# Side-chain choices in a minibinder against HxlR

The binder covers a surface of the HTH-type transcriptional activator HxlR, from Flavobacteriales, that runs from a largely polar helical patch across strands to a loop. Hydrophobic side chains lie along the strands and loop, with arginines nearby.

Target sequence: MIALKRCQSQVGKKTIHSMENSTNPENECITYSEKSEKNYDALNTLQLISGKWKILIMKSIAKSCPKRFGELRKDMDSMSQGTLTTQLRELEENGLICRKIYAEVPPKVEYKLSNLGITLLPIISELGNWWQDYSLCIKNK

Starting binder, 70 residues: SGNGIDLFAVLEEIMAIYYAGKYAEAERRFNELLALVQNDEDLSEKDKKAIIDDHRLLFDNFKRAVAAPQ

The predicted pose of the binder on its target:
Amino acid sequence: MIALKRCQSQVGKKTIHSMENSTNPENECITYSEKSEKNYDALNTLQLISGKWKILIMKSIAKSCPKRFGELRKDMDSMSQGTLTTQLRELEENGLICRKIYAEVPPKVEYKLSNLGITLLPIISELGNWWQDYSLCIKNK
Amino acid sequence: SGNGIDLFAVLEEIMAIYYAGKYAEAERRFNELLALVQNDEDLSEKDKKAIIDDHRLLFDNFKRAVAAPQ
Repeated sequence: MIALKRCQSQVGKKTIHSMENSTNPENECITYSEKSEKNYDALNTLQLISGKWKILIMKSIAKSCPKRFGELRKDMDSMSQGTLTTQLRELEENGLICRKIYAEVPPKVEYKLSNLGITLLPIISELGNWWQDYSLCIKNK
Repeated sequence: SGNGIDLFAVLEEIMAIYYAGKYAEAERRFNELLALVQNDEDLSEKDKKAIIDDHRLLFDNFKRAVAAPQ
């Protein structure tokens, strides 16, 4: 039975939440709360980058900045021009990427992460780190 | 991929024509590009609208950039 050590290494997930608001001497439950004004903040963040493509586009731009549309299409092998256009417009409208237009010969259009988009990259990285731990835990069950 | 054509590459060619001062030719070719997208059987109607709207915005912004003093 190979798996038990790896699941046990994730025990730290409980520590922060178990310390809050417990007053019951026989309490089989630990209550946890956050400030009410933040109830939807994590959900809004996840919706901002939701879907198959937005994280992949942001990571592609971050890997080699700036990017042109054709380069992004190549990185996003199975995505249509229409879908890529929609995803890029949504990311730009939400302030996560910038489009730069160069009136020169030859003219060009480039995409880069905004300053705000750059601050989101560490958060995306932490989501990936959590997934790796989760995958090991589930795989060992 | 409208008709297998790289639609952004075609738009960049039109921009080059505009930058060279061939305004009527650039506008005519731009309208032909939009018609090509509208008639593309491989694009959904949602994707057609997205591409057309974005290409209009992009070409309009480019024309303003050419006209603006640096």

From binder helix 1, Phe8 rests on target Phe69, Glu12 pairs with target Arg68, and Met15, Ala16 and Tyr19 cover the target loop from Ala103 to Pro107. Binder helix 3 runs from target Gly82 across Arg99 and Ile101. Every structure and outcome here is computed, and none is measured. All mutations are in the binder.

## Step 1: Leu58Ile

Leu58Ile is predicted to be favorable for binding and is carried forward. Leucine, midway along helix 3, touches target Arg99, Ile101 and Val109, whereas isoleucine keeps only the first two. Its shape may suit the strands better, but the contacts alone do not explain the gain.

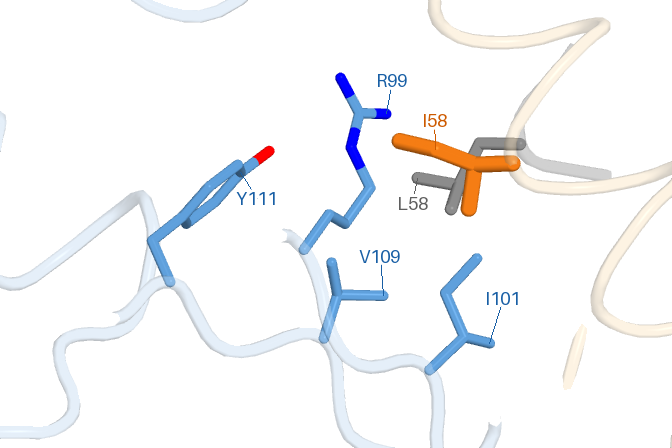
Leu58Ile beside target Arg99, Ile101, Val109 and Tyr111, with the old side chain gray, the new one orange and target residues blue. In every panel, a dashed line is a polar contact in that particular model; the description keeps to bonds found in a majority of the models.

## Step 2: Ile58Ser, Phe62Ile, Ala65Met and Gln70Phe

Computationally, the binder carrying Ile58Ser, Phe62Ile, Ala65Met and Gln70Phe binds less well than the running best and is set aside. Ser58 trades packing against target Arg99 and Ile101 for a hydrogen bond to that arginine, and Ile62 loses target Ile101 and Tyr102. Met65 settles on target Ala103, while position 70 stays unengaged. Uncovering Ile101 is a plausible cost, though no mutation is isolated.

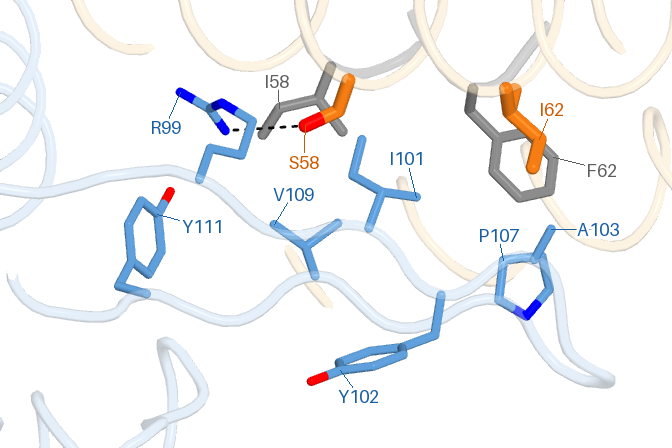
Phe62Ile and Ile58Ser with target residues including Arg99, Ile101, Tyr102 and Ala103.

## Step 3: Ile51Thr

Once Ile51Thr is introduced, the modelled interaction weakens sharply, so isoleucine stays. It lies in helix 3 against target Gly82 and Thr85. The smaller, more polar threonine may remove support this design needs, but the variant cannot be placed reliably enough to tell.

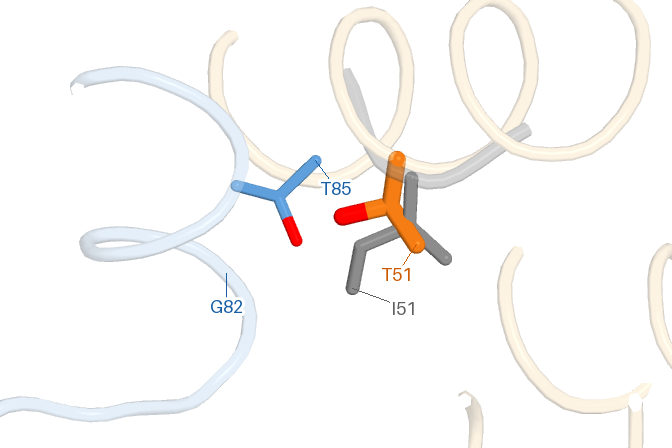
Ile51Thr beside target Gly82 and Thr85.

## Step 4: Leu7Tyr

Leu7Tyr is favorable for predicted binding and joins the running best. At the start of helix 1, the backbone hydrogen bond to target Gln81 survives, while packing against that glutamine passes from binder position 7 to binder Ile51. The ring shows no contact of its own here, so the benefit may be indirect.

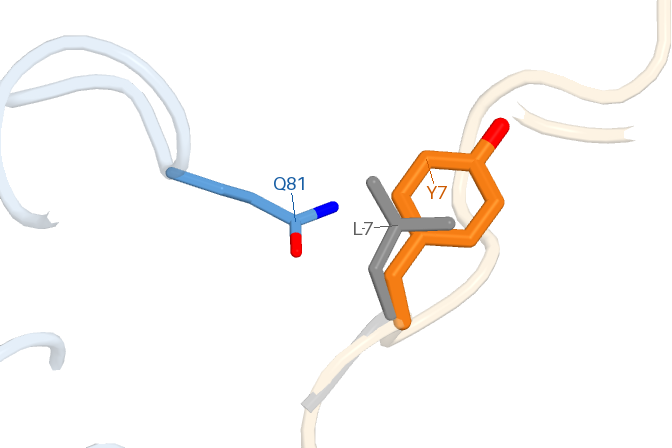
Leu7Tyr next to target Gln81.

## Step 5: Asn61Glu

The binder carrying Asn61Glu is computed to bind better than the running best and replaces it. Both side chains lean from helix 3 onto target Ile101, and binder Phe62 now touches target Tyr102. A negative charge may suit nearby target Arg99, although no salt bridge appears at this stage.

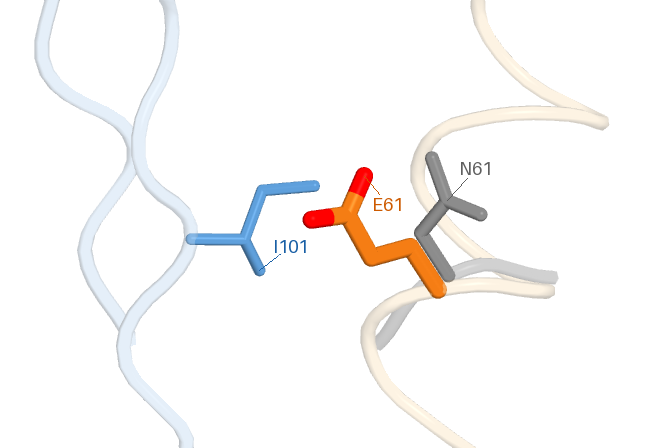
Asn61Glu against target Ile101.

## Step 6: Asp47Asn and Glu61Arg

With Asp47Asn and Glu61Arg introduced, the predicted interaction is essentially unaltered, and neither is kept. Asn47, in helix 3, stays on target Gly82 and adds a hydrogen bond to target Thr86. Arg61 still covers target Ile101 but brings positive charge close to target Arg99. The effects may cancel, or both may be small.

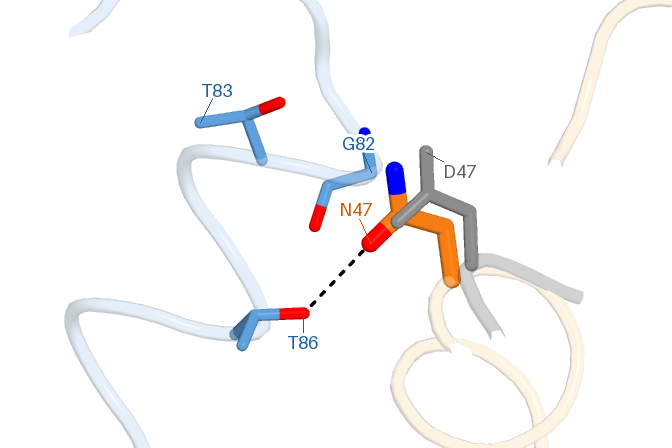
Asp47Asn with target Gly82, Thr83 and Thr86.

## Step 7: Asp6Tyr, Met15Tyr, Lys46Ser and Phe62Trp

Together, Asp6Tyr, Met15Tyr, Lys46Ser and Phe62Trp are strongly unfavorable for predicted binding and are dropped. Positions 6 and 46 lose only glancing contacts, and Tyr15 remains on target Pro107. Trp62 gains a hydrogen bond to the backbone of target Glu104 but leaves Ile101 and Tyr102. Binder Ile5 and Tyr7 also lose their backbone hydrogen bonds to target Gln81. The losses at either site could be responsible.

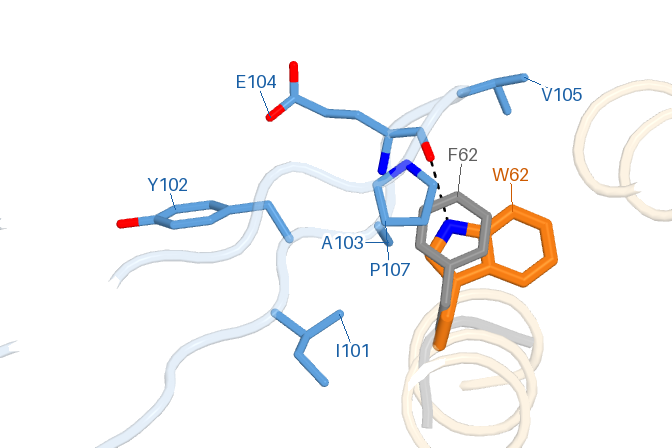
Phe62Trp beside target Ile101 through Val105, and Pro107.

## Step 8: Ile58Trp and Ala65Leu

Computationally, the binder with Ile58Trp and Ala65Leu binds far less well than the running best, which stands. Trp58 adds target Val109 and Tyr111 to isoleucine's contacts, and Leu65 reaches target Ile101 where alanine only grazes Ala103. Yet binder Phe8, Ile51 and Phe62 lose target Val109, Thr85 and Tyr102, respectively. The bulky indole may be displacing the rest of the interface.

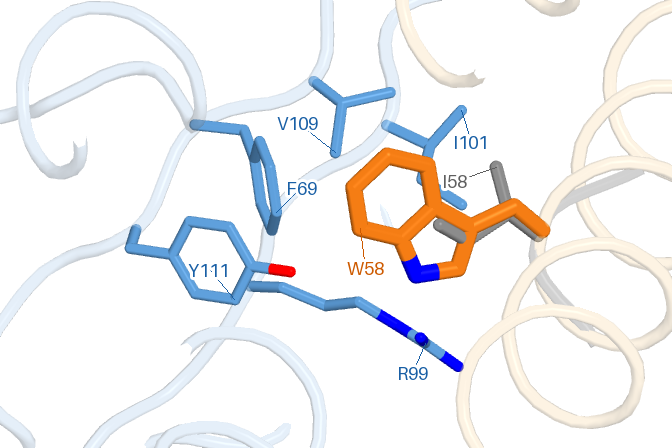
Ile58Trp among target Phe69, Arg99, Ile101, Val109 and Tyr111.

## Step 9: Glu61Met

Once Glu61Met is introduced, the modelled interaction remains about as strong, and glutamate is retained. Methionine also lies on target Ile101. Elsewhere, binder Asp54 gains a salt bridge to target Arg89 and binder Phe62 loses target Tyr102. With glutamate, methionine and, in a pair, arginine faring alike, side-chain length may matter more here than charge.

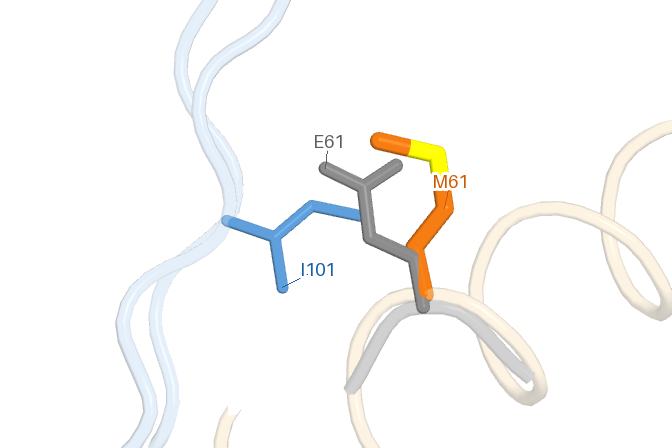
Glu61Met against target Ile101.

## Step 10: Tyr7Gln

Tyr7Gln is predicted to be strongly unfavorable for binding, so tyrosine stays. In the running best it now packs against target Gln81 as well as bonding through its backbone. Glutamine does both and adds a hydrogen bond, but binder Ile5 loses its backbone bond to Gln81. Perhaps the ring helps position the binder's opening loop, a role the extra bond cannot replace.

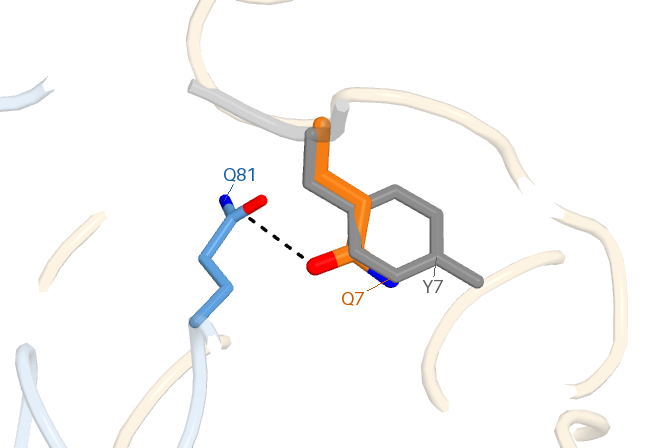
Tyr7Gln next to target Gln81.

## Step 11: Asp6Glu and Pro69Gln

The binder carrying Asp6Glu and Pro69Gln is computed to bind better than the running best, and both are adopted. In the opening loop, Asp6 only brushes target Arg73 and Gln81, whereas the longer glutamate forms a salt bridge with the arginine. At the end of helix 3, Gln69 hydrogen-bonds to the backbone of target Ala103, where proline makes no lasting contact. Either could supply the gain, which comes despite binder Phe62 leaving target Tyr102.

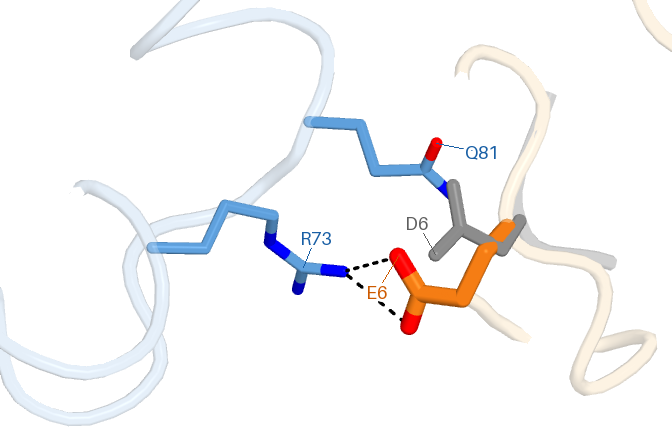
Asp6Glu with target Arg73 and Gln81.

## Step 12: Phe8Gln, Met15Leu, Asp54Leu and Ile58Thr

With Phe8Gln, Met15Leu, Asp54Leu and Ile58Thr in place, predicted binding hardly changes, and the running best stands. Gln8 loses target Val109, while Leu15 keeps target Pro107. Leu54 replaces a salt bridge to target Arg99 with packing, and Thr58 leaves that arginine but holds target Ile101. Binder Ile51 also loses contacts. Compensation may come from binder Lys46 pairing with target Glu90 and binder Asp47 bonding to target Thr86.

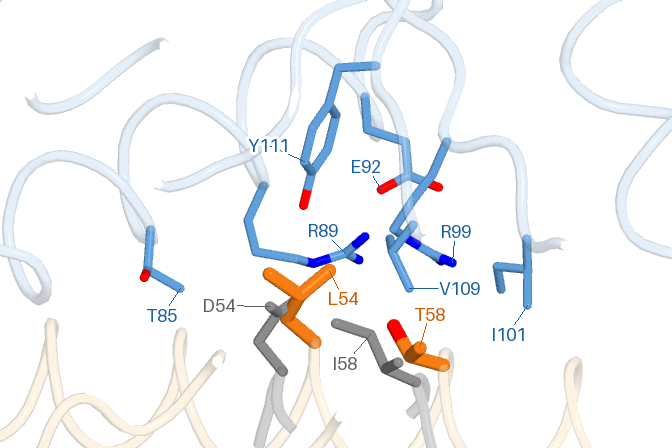
Asp54Leu and Ile58Thr with target residues including Thr85, Arg89, Arg99 and Ile101.

## Step 13: Glu6Tyr

Glu6Tyr is unfavorable for modelled binding and is not kept. Tyrosine rests on target Phe69 and hydrogen-bonds to the backbone of target Gly70, but gives up the salt bridge with target Arg73. The charge pair seems worth more at this loop position.

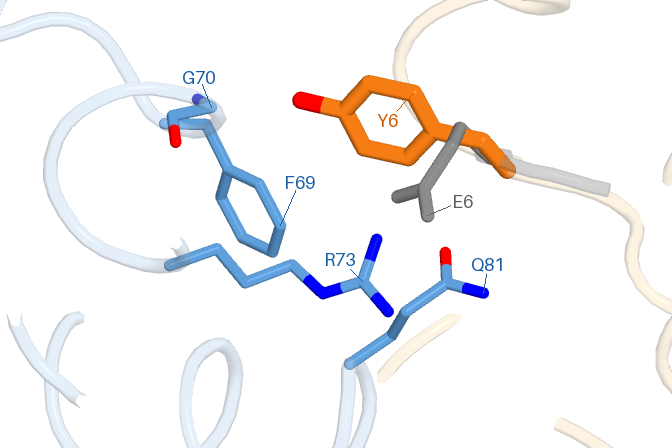
Glu6Tyr near target Phe69, Gly70, Arg73 and Gln81.

## Step 14: Ile51Thr

Computationally, the binder carrying Ile51Thr now binds comparably to the running best, which keeps isoleucine. Packing against target Gln81 and Gly82 gives way to faint contact with Gly82 and Thr85. Meanwhile binder Lys46 pairs with target Glu90, and binder Asp47 and Ala50 engage target Thr86. These neighbors may absorb a change that is very costly in the background of step 3.

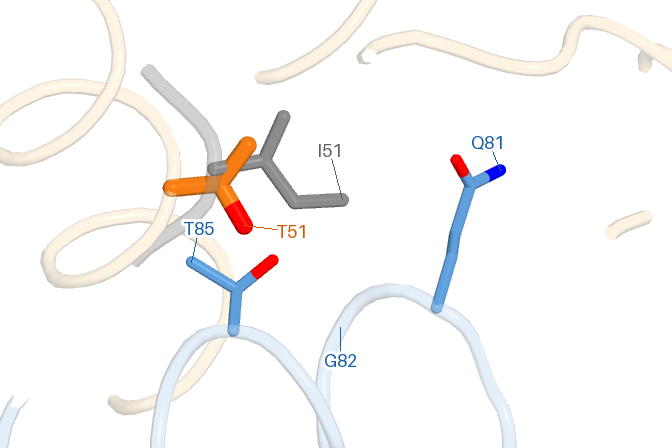
Ile51Thr beside target Gln81, Gly82 and Thr85.

## Step 15: Glu6Trp, Tyr7Gln, Ala50Lys and Ile58Trp

Once Glu6Trp, Tyr7Gln, Ala50Lys and Ile58Trp are introduced, the predicted interaction weakens greatly, and all are discarded. The variant has no trustworthy placement, so its contacts are unknown. It removes the partner of target Arg73, puts lysine where alanine skims target Gly82, Thr85 and Thr86, and repeats mutations from steps 8 and 10. Any of these could contribute.

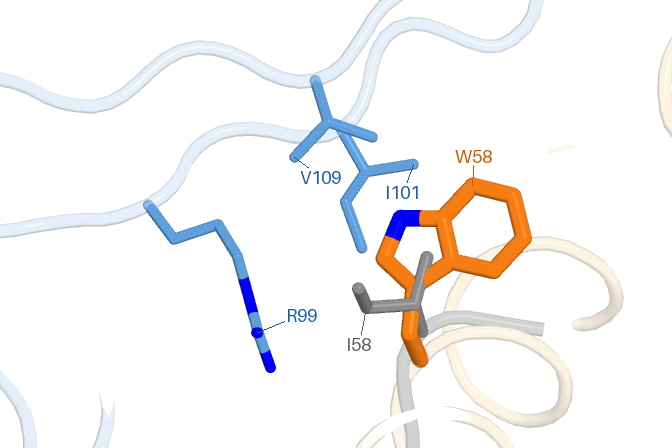
Ile58Trp, with the variant laid onto the earlier design's pose, near target Arg99, Ile101 and Val109.

## Step 16: Glu6Asp, Ile51Thr, Leu57Asp and Ala65Leu

Glu6Asp, Ile51Thr, Leu57Asp and Ala65Leu are jointly favorable for predicted binding and are kept. Asp6 preserves the bridge to target Arg73, while Thr51 again gives up packing on target Gln81 and Gly82. Asp57 turns leucine's marginal contact with target Arg89 into a salt bridge, and Leu65 reaches target Ile101. Binder Lys46 also engages target Thr86 and Glu90, and binder Asp47 bonds to target Thr83. The credit belongs to the combination.

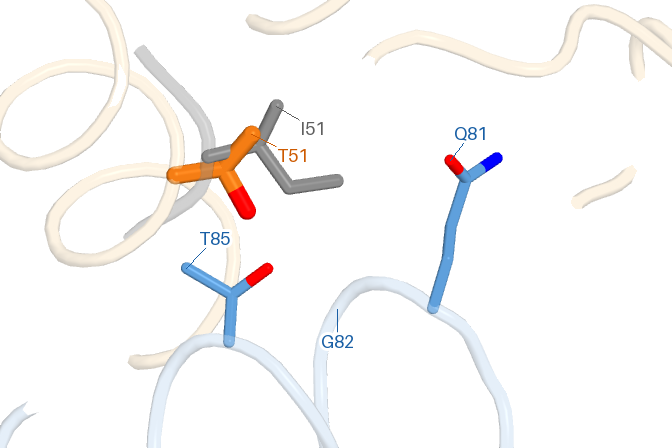
Ile51Thr with target Gln81, Gly82 and Thr85.

## What the predictions favor

The overall best comes from step 16 and is predicted to bind far better than the start, with a confidently modelled interface. It carries Leu7Tyr, Ile51Thr, Leu57Asp, Leu58Ile, Asn61Glu, Ala65Leu and Pro69Gln.

Final binder: SGNGIDYFAVLEEIMAIYYAGKYAEAERRFNELLALVQNDEDLSEKDKKATIDDHRDIFDEFKRLVAAQQ

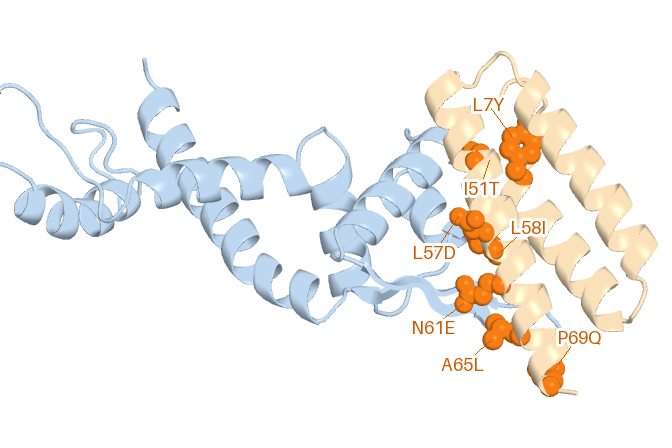
The final complex, with the target pale blue, the binder pale orange and side chains that differ from the start as orange spheres.

Near the binder's N-terminus, the predictions favor an acid at position 6 facing target Arg73, tyrosine at 7, and backbone hydrogen bonds from 5 and 7 to target Gln81. Hydrophobic or aromatic residues at binder positions 15, 16 and 19 cover the target's loop.

Along helix 3, they favor surrounding target Ile101 with isoleucine at 58, a long side chain at 61 and phenylalanine at 62. Leucine at 65 and glutamine at 69 have support only in combinations. In the best design, binder Asp54, Asp57 and Glu61 meet target Arg89 and Arg99, while binder Lys46 and Asp47 hold the polar helical patch.

The predictions argue against glutamine at 7, tyrosine at 6 and, less directly, tryptophan at 58 or 62. Threonine at 51 appears tolerable only where its neighbors take up the contact, and added contacts seem a poor trade when they disturb the backbone bonds to target Gln81.